# Nanobody substitutions against a YdeI/OmpD-associated family protein

The target was a YdeI/OmpD-associated family protein from Thermocaproicibacter melissae.

Target sequence: MMDDKKKSGAELPIGLMMSLAMNPDAMKNFSQLDDEKQSSVIRYIESANTGDEARTRIGDAVDELSKGNIQFFG

Starting nanobody, numbered sequentially along the chain: QVQLVESGGRLVQTGGSLRLSCAASGDTRYIEFVGWFRQAPGKEREFVAAISLSDGSTYYADSVAGRFTISRDNAKNTVALQMNSLKPEDTAIYYCAADDFPPDSPEKDYWGQGTQVTVSS

Predicted structure:
Amino acid sequence: MMDDKKKSGAELPIGLMMSLAMNPDAMKNFSQLDDEKQSSVIRYIESANTGDEARTRIGDAVDELSKGNIQFFG
Amino acid sequence: QVQLVESGGRLVQTGGSLRLSCAASGDTRYIEFVGWFRQAPGKEREFVAAISLSDGSTYYADSVAGRFTISRDNAKNTVALQMNSLKPEDTAIYYCAADDFPPDSPEKDYWGQGTQVTVSS
């Protein structure tokens, strides 16, 4: 069932938020993305079907963001 | 399949210290991150601190950096938040959160029920 806390307050998956927090360059570049590109990053991660896939996608996203490569997401 | 229980919240004076604890139970094998968030009345939940369970790396929100320390006790499946030099603006419900990455089923976020911290003038 839908978690009211996640719906009202969290726009980022926790794993993404924490991974960005631990990579300041990626965090900076993520925060500079417009809403559509931020949503594309989130959808890329949320479409994963397993935890292994999600972990990999978060790592890839943070890595590309730290390099400033926003074309990776769309 | 993971439960998080916070403890340690109470009333404390400005300048004081407080230690929060987050106990995890259930299948914790695939948790990568544990962190603390807080929410003051009428405000959005905000990030406070996080620790990576894989390598022990830590990160802090600018508002708490230098005053708060997150740490881990692997033997007890607990993560602690040491809060020093407390200010009235630190008043909030503090939530423990974890992100779980099971290899064969979807990723899931887990949240505790929260513990109230009140910092008085």

All structures and binding effects described here were predicted by computation, and none was measured.

## CDR3 and its CDR1 neighbors

The first step made D99→E + P103→E + D104→Q in the binder's CDR3. D99 lay against target I14 and G15 and hydrogen-bonded to the G15 backbone, while the other two skimmed the region around target T50. As long as these substitutions were included, the binder was predicted to underperform the starting design, which remained the running best. No reliable pose emerged to explain why.

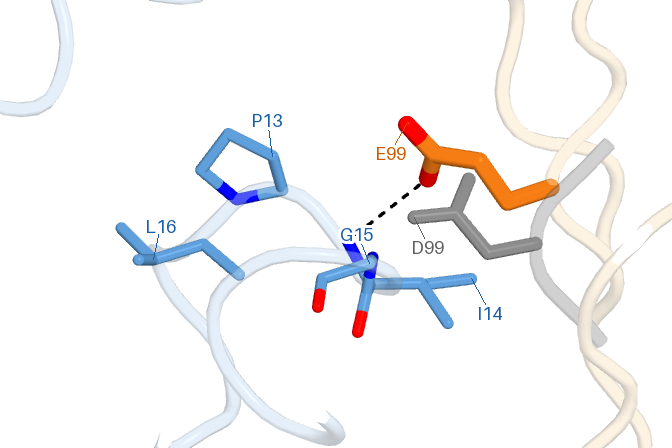
D99→E beside target P13, I14, G15 and L16, with the old side chain gray, the new one orange and target residues blue. In every panel, a dashed line is a polar contact in that particular model; the text counts only contacts that most of the models share.

V34→A + Y110→R changed residues that only grazed target M18 and I14, respectively. Relative to the running best, the pair seemed to leave modelled complex formation unaffected and was not kept. Both new side chains stayed peripheral, which probably explained the indifference.

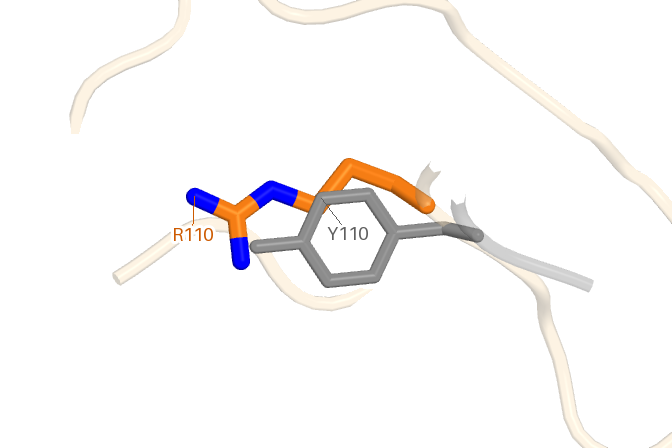
Y110→R, with no target residue near enough to draw.

F33→S + P106→N replaced a ring resting on target G15, M18 and M22, and a proline brushing target N49 to G51. The predicted effect on binding was neutral, so the starting design stayed. S33 hardly reached M18, whereas N106 formed a backbone hydrogen bond with N49. Gains and losses may have cancelled.

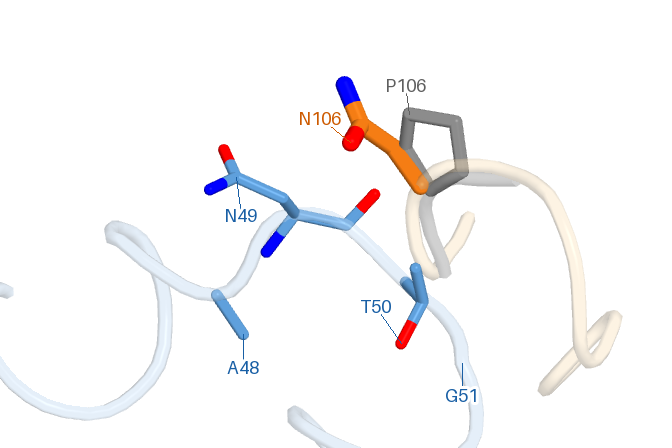
P106→N beside target A48, N49, T50 and G51.

P103→S + D104→T altered two residues with only glancing contact around target T50. The pair was computed to be unfavorable for binding and was dropped. Again the pose was uncertain, though both steps that changed these positions together may have disturbed the shape of CDR3.

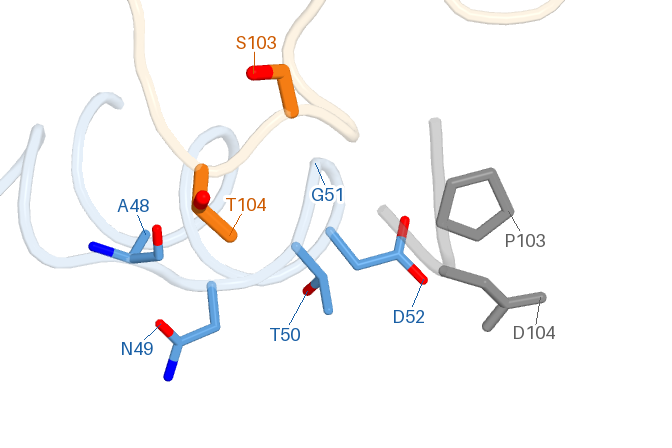
P103→S + D104→T laid onto the earlier design's pose, with target A48 to D52.

In A98→S + E107→R, the alanine had grazed target I14 and the glutamate had rested on target A54. With these substitutions, the binder was predicted to grip the target better and became the running best. S98 remained marginal, but R107 added target P13, as did binder D109. That wider coverage plausibly helped, although neither substitution was tested alone.

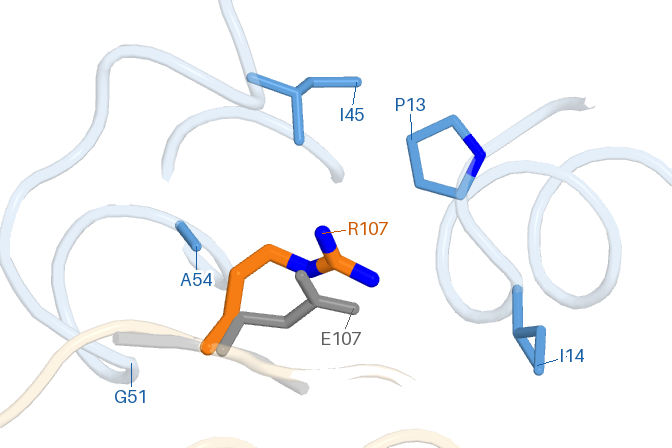
E107→R among target P13, I14, I45, G51 and A54.

## Contacts around target M22, R55 and I14

Next came E32→D + F33→H + S52→K. E32 formed a salt bridge with target R55, F33 covered target M18 and M22, and binder S52 by then had no stable contact. With all three included, the binder was expected to outbind the running best, and it took that place. D32 and H33 preserved the old contacts, and K52 reached M22, perhaps because lysine's long hydrocarbon stem suits methionine.

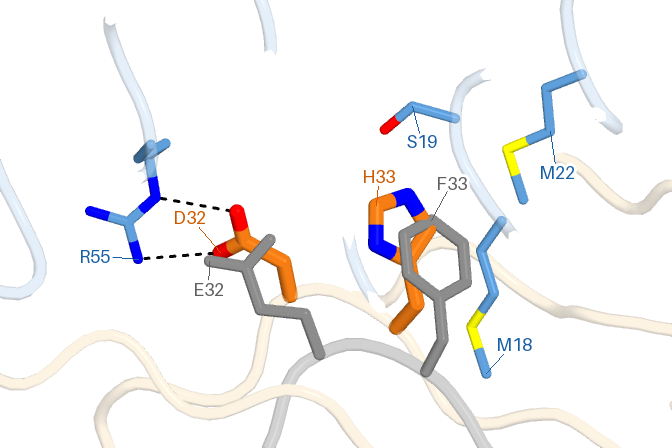
E32→D + F33→H with target M18, S19, M22 and R55.

D32→N + D99→I + D109→G removed three carboxylates. D32 paired with target R55, D99 touched target I14 and G15, and D109 lay on target P13 and I14, hydrogen-bonding to the I14 backbone. Relative to the running best, the set seemed to strongly disfavor modelled complex formation and was discarded. Lost polar interactions were a possible cause, but there was no dependable pose to check.

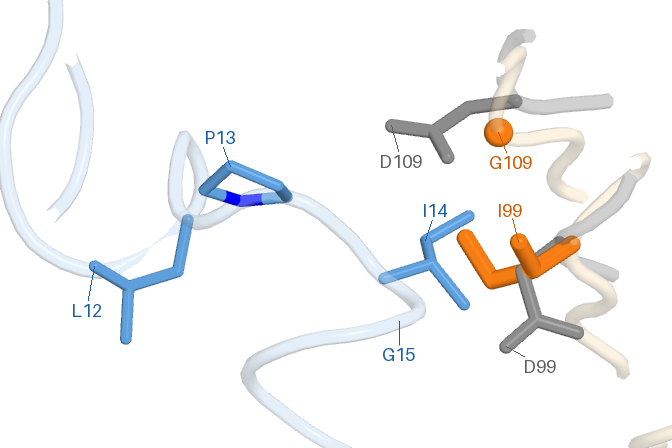
D99→I + D109→G near target L12, P13, I14 and G15.

Y59→K + P103→S + D109→I changed a tyrosine on target M22, a peripheral proline and the aspartate bonded to target I14. The predicted effect on binding was strongly negative, and the running best stood. K59 shifted to target M18 and A21, S103 stayed peripheral, and I109 lost steady contact. Isoleucine's side chain cannot accept a hydrogen bond, which probably contributed.

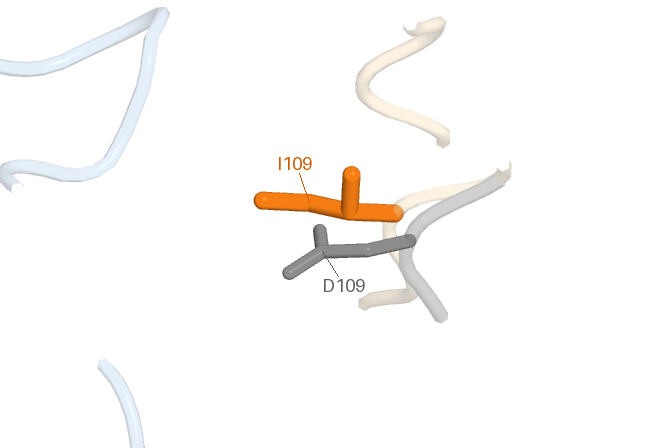
D109→I, with the old binder laid onto the new pose and no target residue close enough to draw.

A50→V + F101→Q + P106→Q involved an alanine on target M18, a ring spanning target G51, A54, R55 and I58, and a proline near target N49. The combination was predicted to be very unfavorable for binding and was set aside. V50 added target M22, and Q101 and Q106 made new hydrogen bonds. However, Q101 lost A54 and I58, and binder D32 lost its salt bridge, suggesting that the new bonds could not make up for the ring.

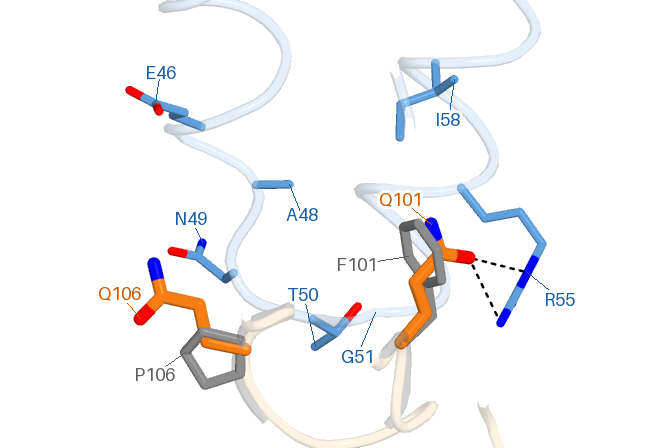
F101→Q + P106→Q with target residues including N49, G51, R55 and I58.

## The surface between target P13 and A54

D32→V + P106→L + R107→H replaced the salt-bridge partner of target R55, the proline near target N49, and the arginine on target P13 and A54. With these, the modelled binder gripped the target about the same and was not adopted. V32 left R55 and H107 traded P13 for target E46, while L106 settled on N49. The salt bridge appeared dispensable, or else was compensated.

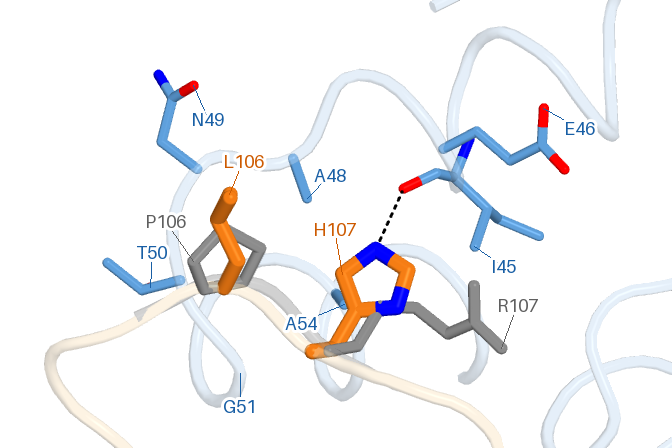
P106→L + R107→H with target residues including E46, N49 and A54.

D32→I + R107→Y + D109→E changed the same partners of target R55, P13 and A54, along with the aspartate bonded to target I14. The set was computed to be favorable for binding and gave the new running best. I32 leaned on R55 without a salt bridge, and E109 retained the aspartate's contacts. Y107 held P13 and A54 while adding a hydrogen bond to the target G15 backbone. A ring with a polar tip plausibly suited this site, though its share of the gain was not isolated.

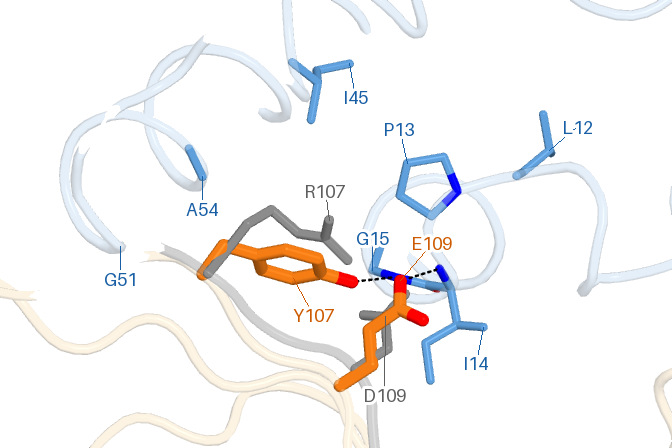
R107→Y + D109→E with target residues including P13, I14, G15 and A54.

H33→Y + P102→S + E109→W followed. H33 covered target M18, S19 and M22, P102 shared a backbone hydrogen bond with target G51, and E109 bonded to target I14. The predicted effect on binding was sharply negative, so none was retained. Y33 and S102 gained hydrogen bonds to target S19 and D52, but W109 lay along target L12 to I14 without the I14 bond. That loss may have outweighed the additions.

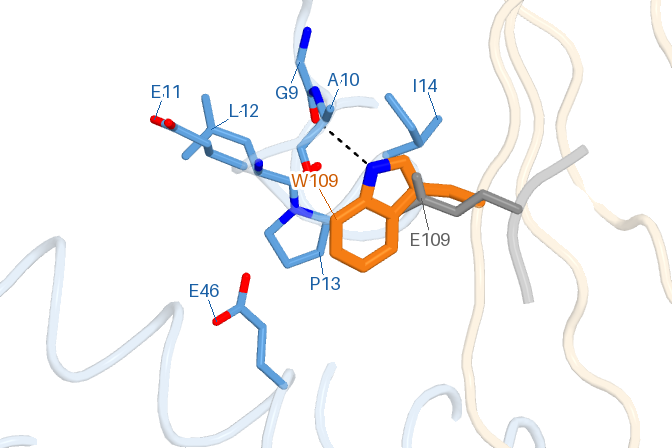
E109→W beside target G9 to I14 and E46.

I32→S + D104→E + Y107→Q altered the isoleucine on target R55, an aspartate brushing target T50, and the tyrosine spanning target P13, G15 and A54. As long as it carried these, the binder was expected to fall far short of the running best, which stayed. S32 disengaged and E104 remained marginal. Q107 bonded to the target I45 backbone but gave up P13 and G15, probably a poor exchange.

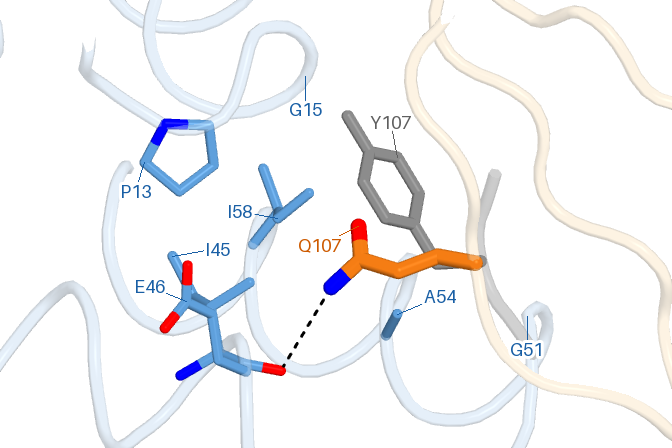
Y107→Q with target residues including P13, G15, I45 and A54.

I51→V + F101→Y + Y107→H changed a residue grazing target M22 and the two rings that shared target A54. Relative to the running best, the trio seemed to heavily disfavor predicted complex formation and was rejected. V51 stayed peripheral and Y101 kept the phenylalanine's neighbors, but H107 held only A54. Its shorter reach was a likely cause, although the added hydroxyl at 101 could also have mattered.

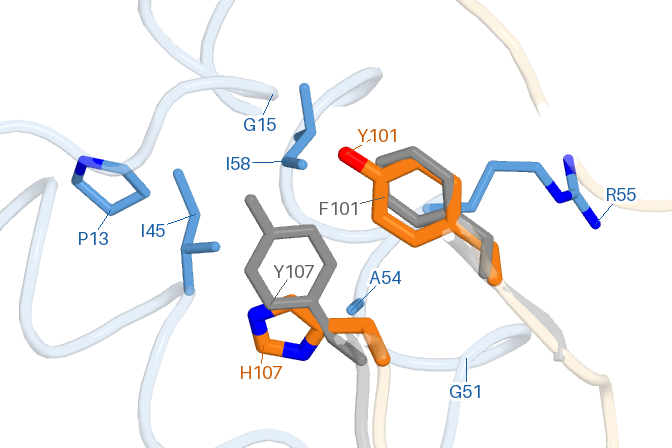
F101→Y + Y107→H with target residues including P13, G15, A54, R55 and I58.

K52→R + Y107→L replaced a lysine just brushing target M22 and the tyrosine bonded to target G15. With this pair, the binder was predicted to grip the target far worse, and the running best held. R52 gained packing on M22, while L107 touched only target A54. This again pointed to the value of tyrosine's reach toward target P13 and G15.

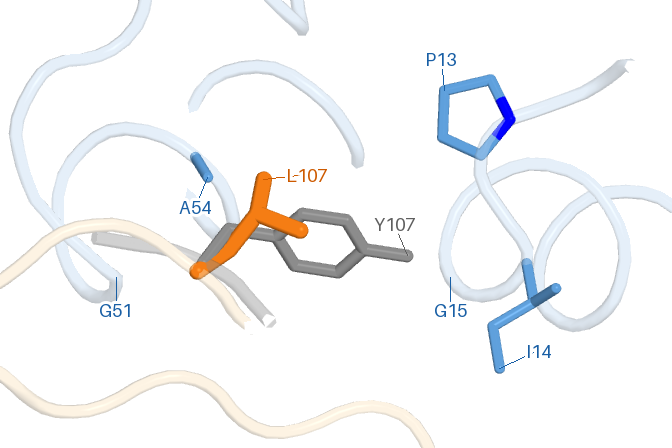
Y107→L among target P13, I14, G15, G51 and A54.

## The base and tip of CDR3

S98→A + E109→D restored two starting residues. S98 had skimmed target I14, and E109 had touched target P13 and I14. Provided both reversions were present, the binder was predicted to underperform the running best, so they were dropped. A98 stayed marginal, and D109 kept the I14 hydrogen bond but lost P13. Aspartate had reached P13 beside binder R107, so glutamate's extra length may have mattered specifically beside Y107.

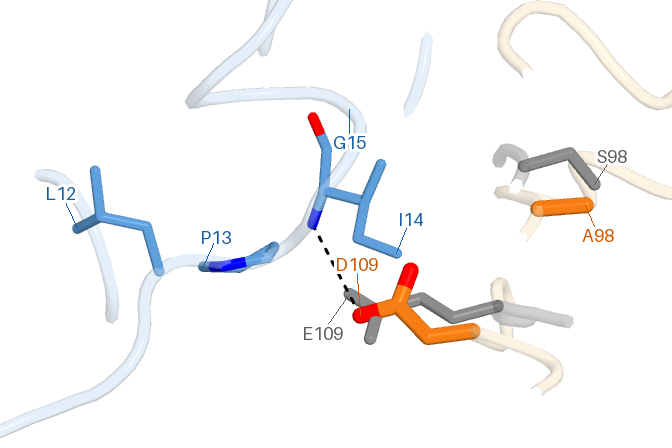
S98→A + E109→D near target L12, P13, I14 and G15.

F101→L + P103→T + S105→L changed the ring on target G51, A54, R55 and I58, a proline grazing target T50 and D52, and a serine backbone-bonded to G51. Compared with the running best, the set appeared to greatly hinder modelled complex formation and was not kept. L105 preserved the backbone bond and T103 met D52, but L101 missed I58. As with glutamine, a smaller side chain probably underfilled this site.

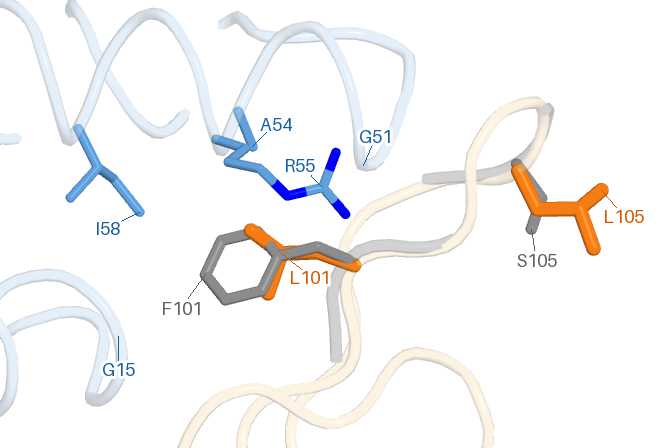
F101→L + S105→L with target G15, G51, A54, R55 and I58.

K52→M + S98→Y + P102→H altered light contacts with target M22 and I14, plus the proline backbone-bonded to target G51. The computed effect on binding was negative, leaving the running best unchanged. M52 rested on M22, Y98 stayed marginal and H102 kept the bond, so the contacts did not explain the decline.

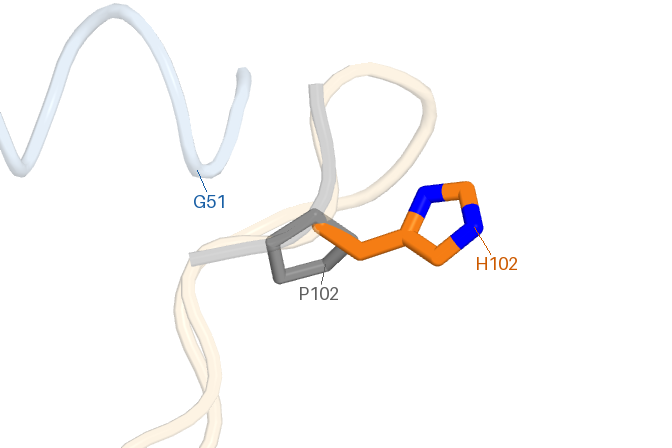
P102→H beside target G51.

## The whole interface

The best design carried E32→I + F33→H + S52→K + A98→S + E107→Y + D109→E. It was predicted to bind far better than the start, with a confidently modelled interface.

Final sequence: QVQLVESGGRLVQTGGSLRLSCAASGDTRYIIHVGWFRQAPGKEREFVAAIKLSDGSTYYADSVAGRFTISRDNAKNTVALQMNSLKPEDTAIYYCASDDFPPDSPYKEYWGQGTQVTVSS

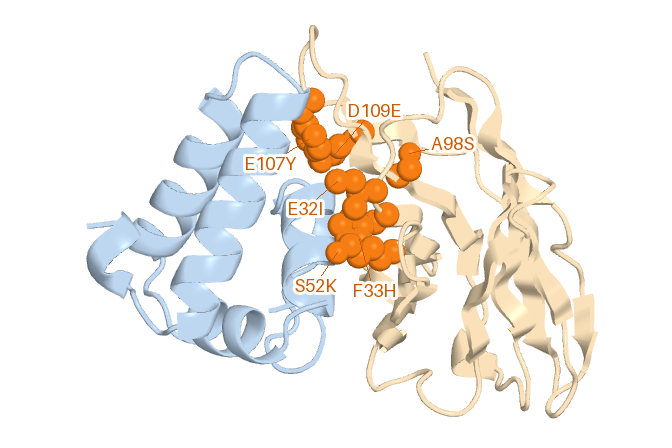
The final complex, with the target pale blue, the binder pale orange and side chains that differ from the start as orange spheres.

The predictions favored a CDR3 that joined the target's P13 to G15 segment with its G51 to I58 helix. That meant phenylalanine at binder position 101 to reach I58, tyrosine at 107 to span P13 and A54 and bond to G15, and an acid at 109, preferably glutamate beside that tyrosine, to bond to the I14 backbone. Binder P102 and S105 held target G51 through their backbones, while binder H33, F37, F47, A50, Y59 and W111 supplied mostly aromatic cover for target I14, M17, M18 and M22. Binder position 32 did not need a charge.

The predictions argued against replacing F101 or Y107, removing the acid at 109, or changing D99 or the stretch from P102 to D104. Those substitutions always came with others, so each individual preference remains an inference.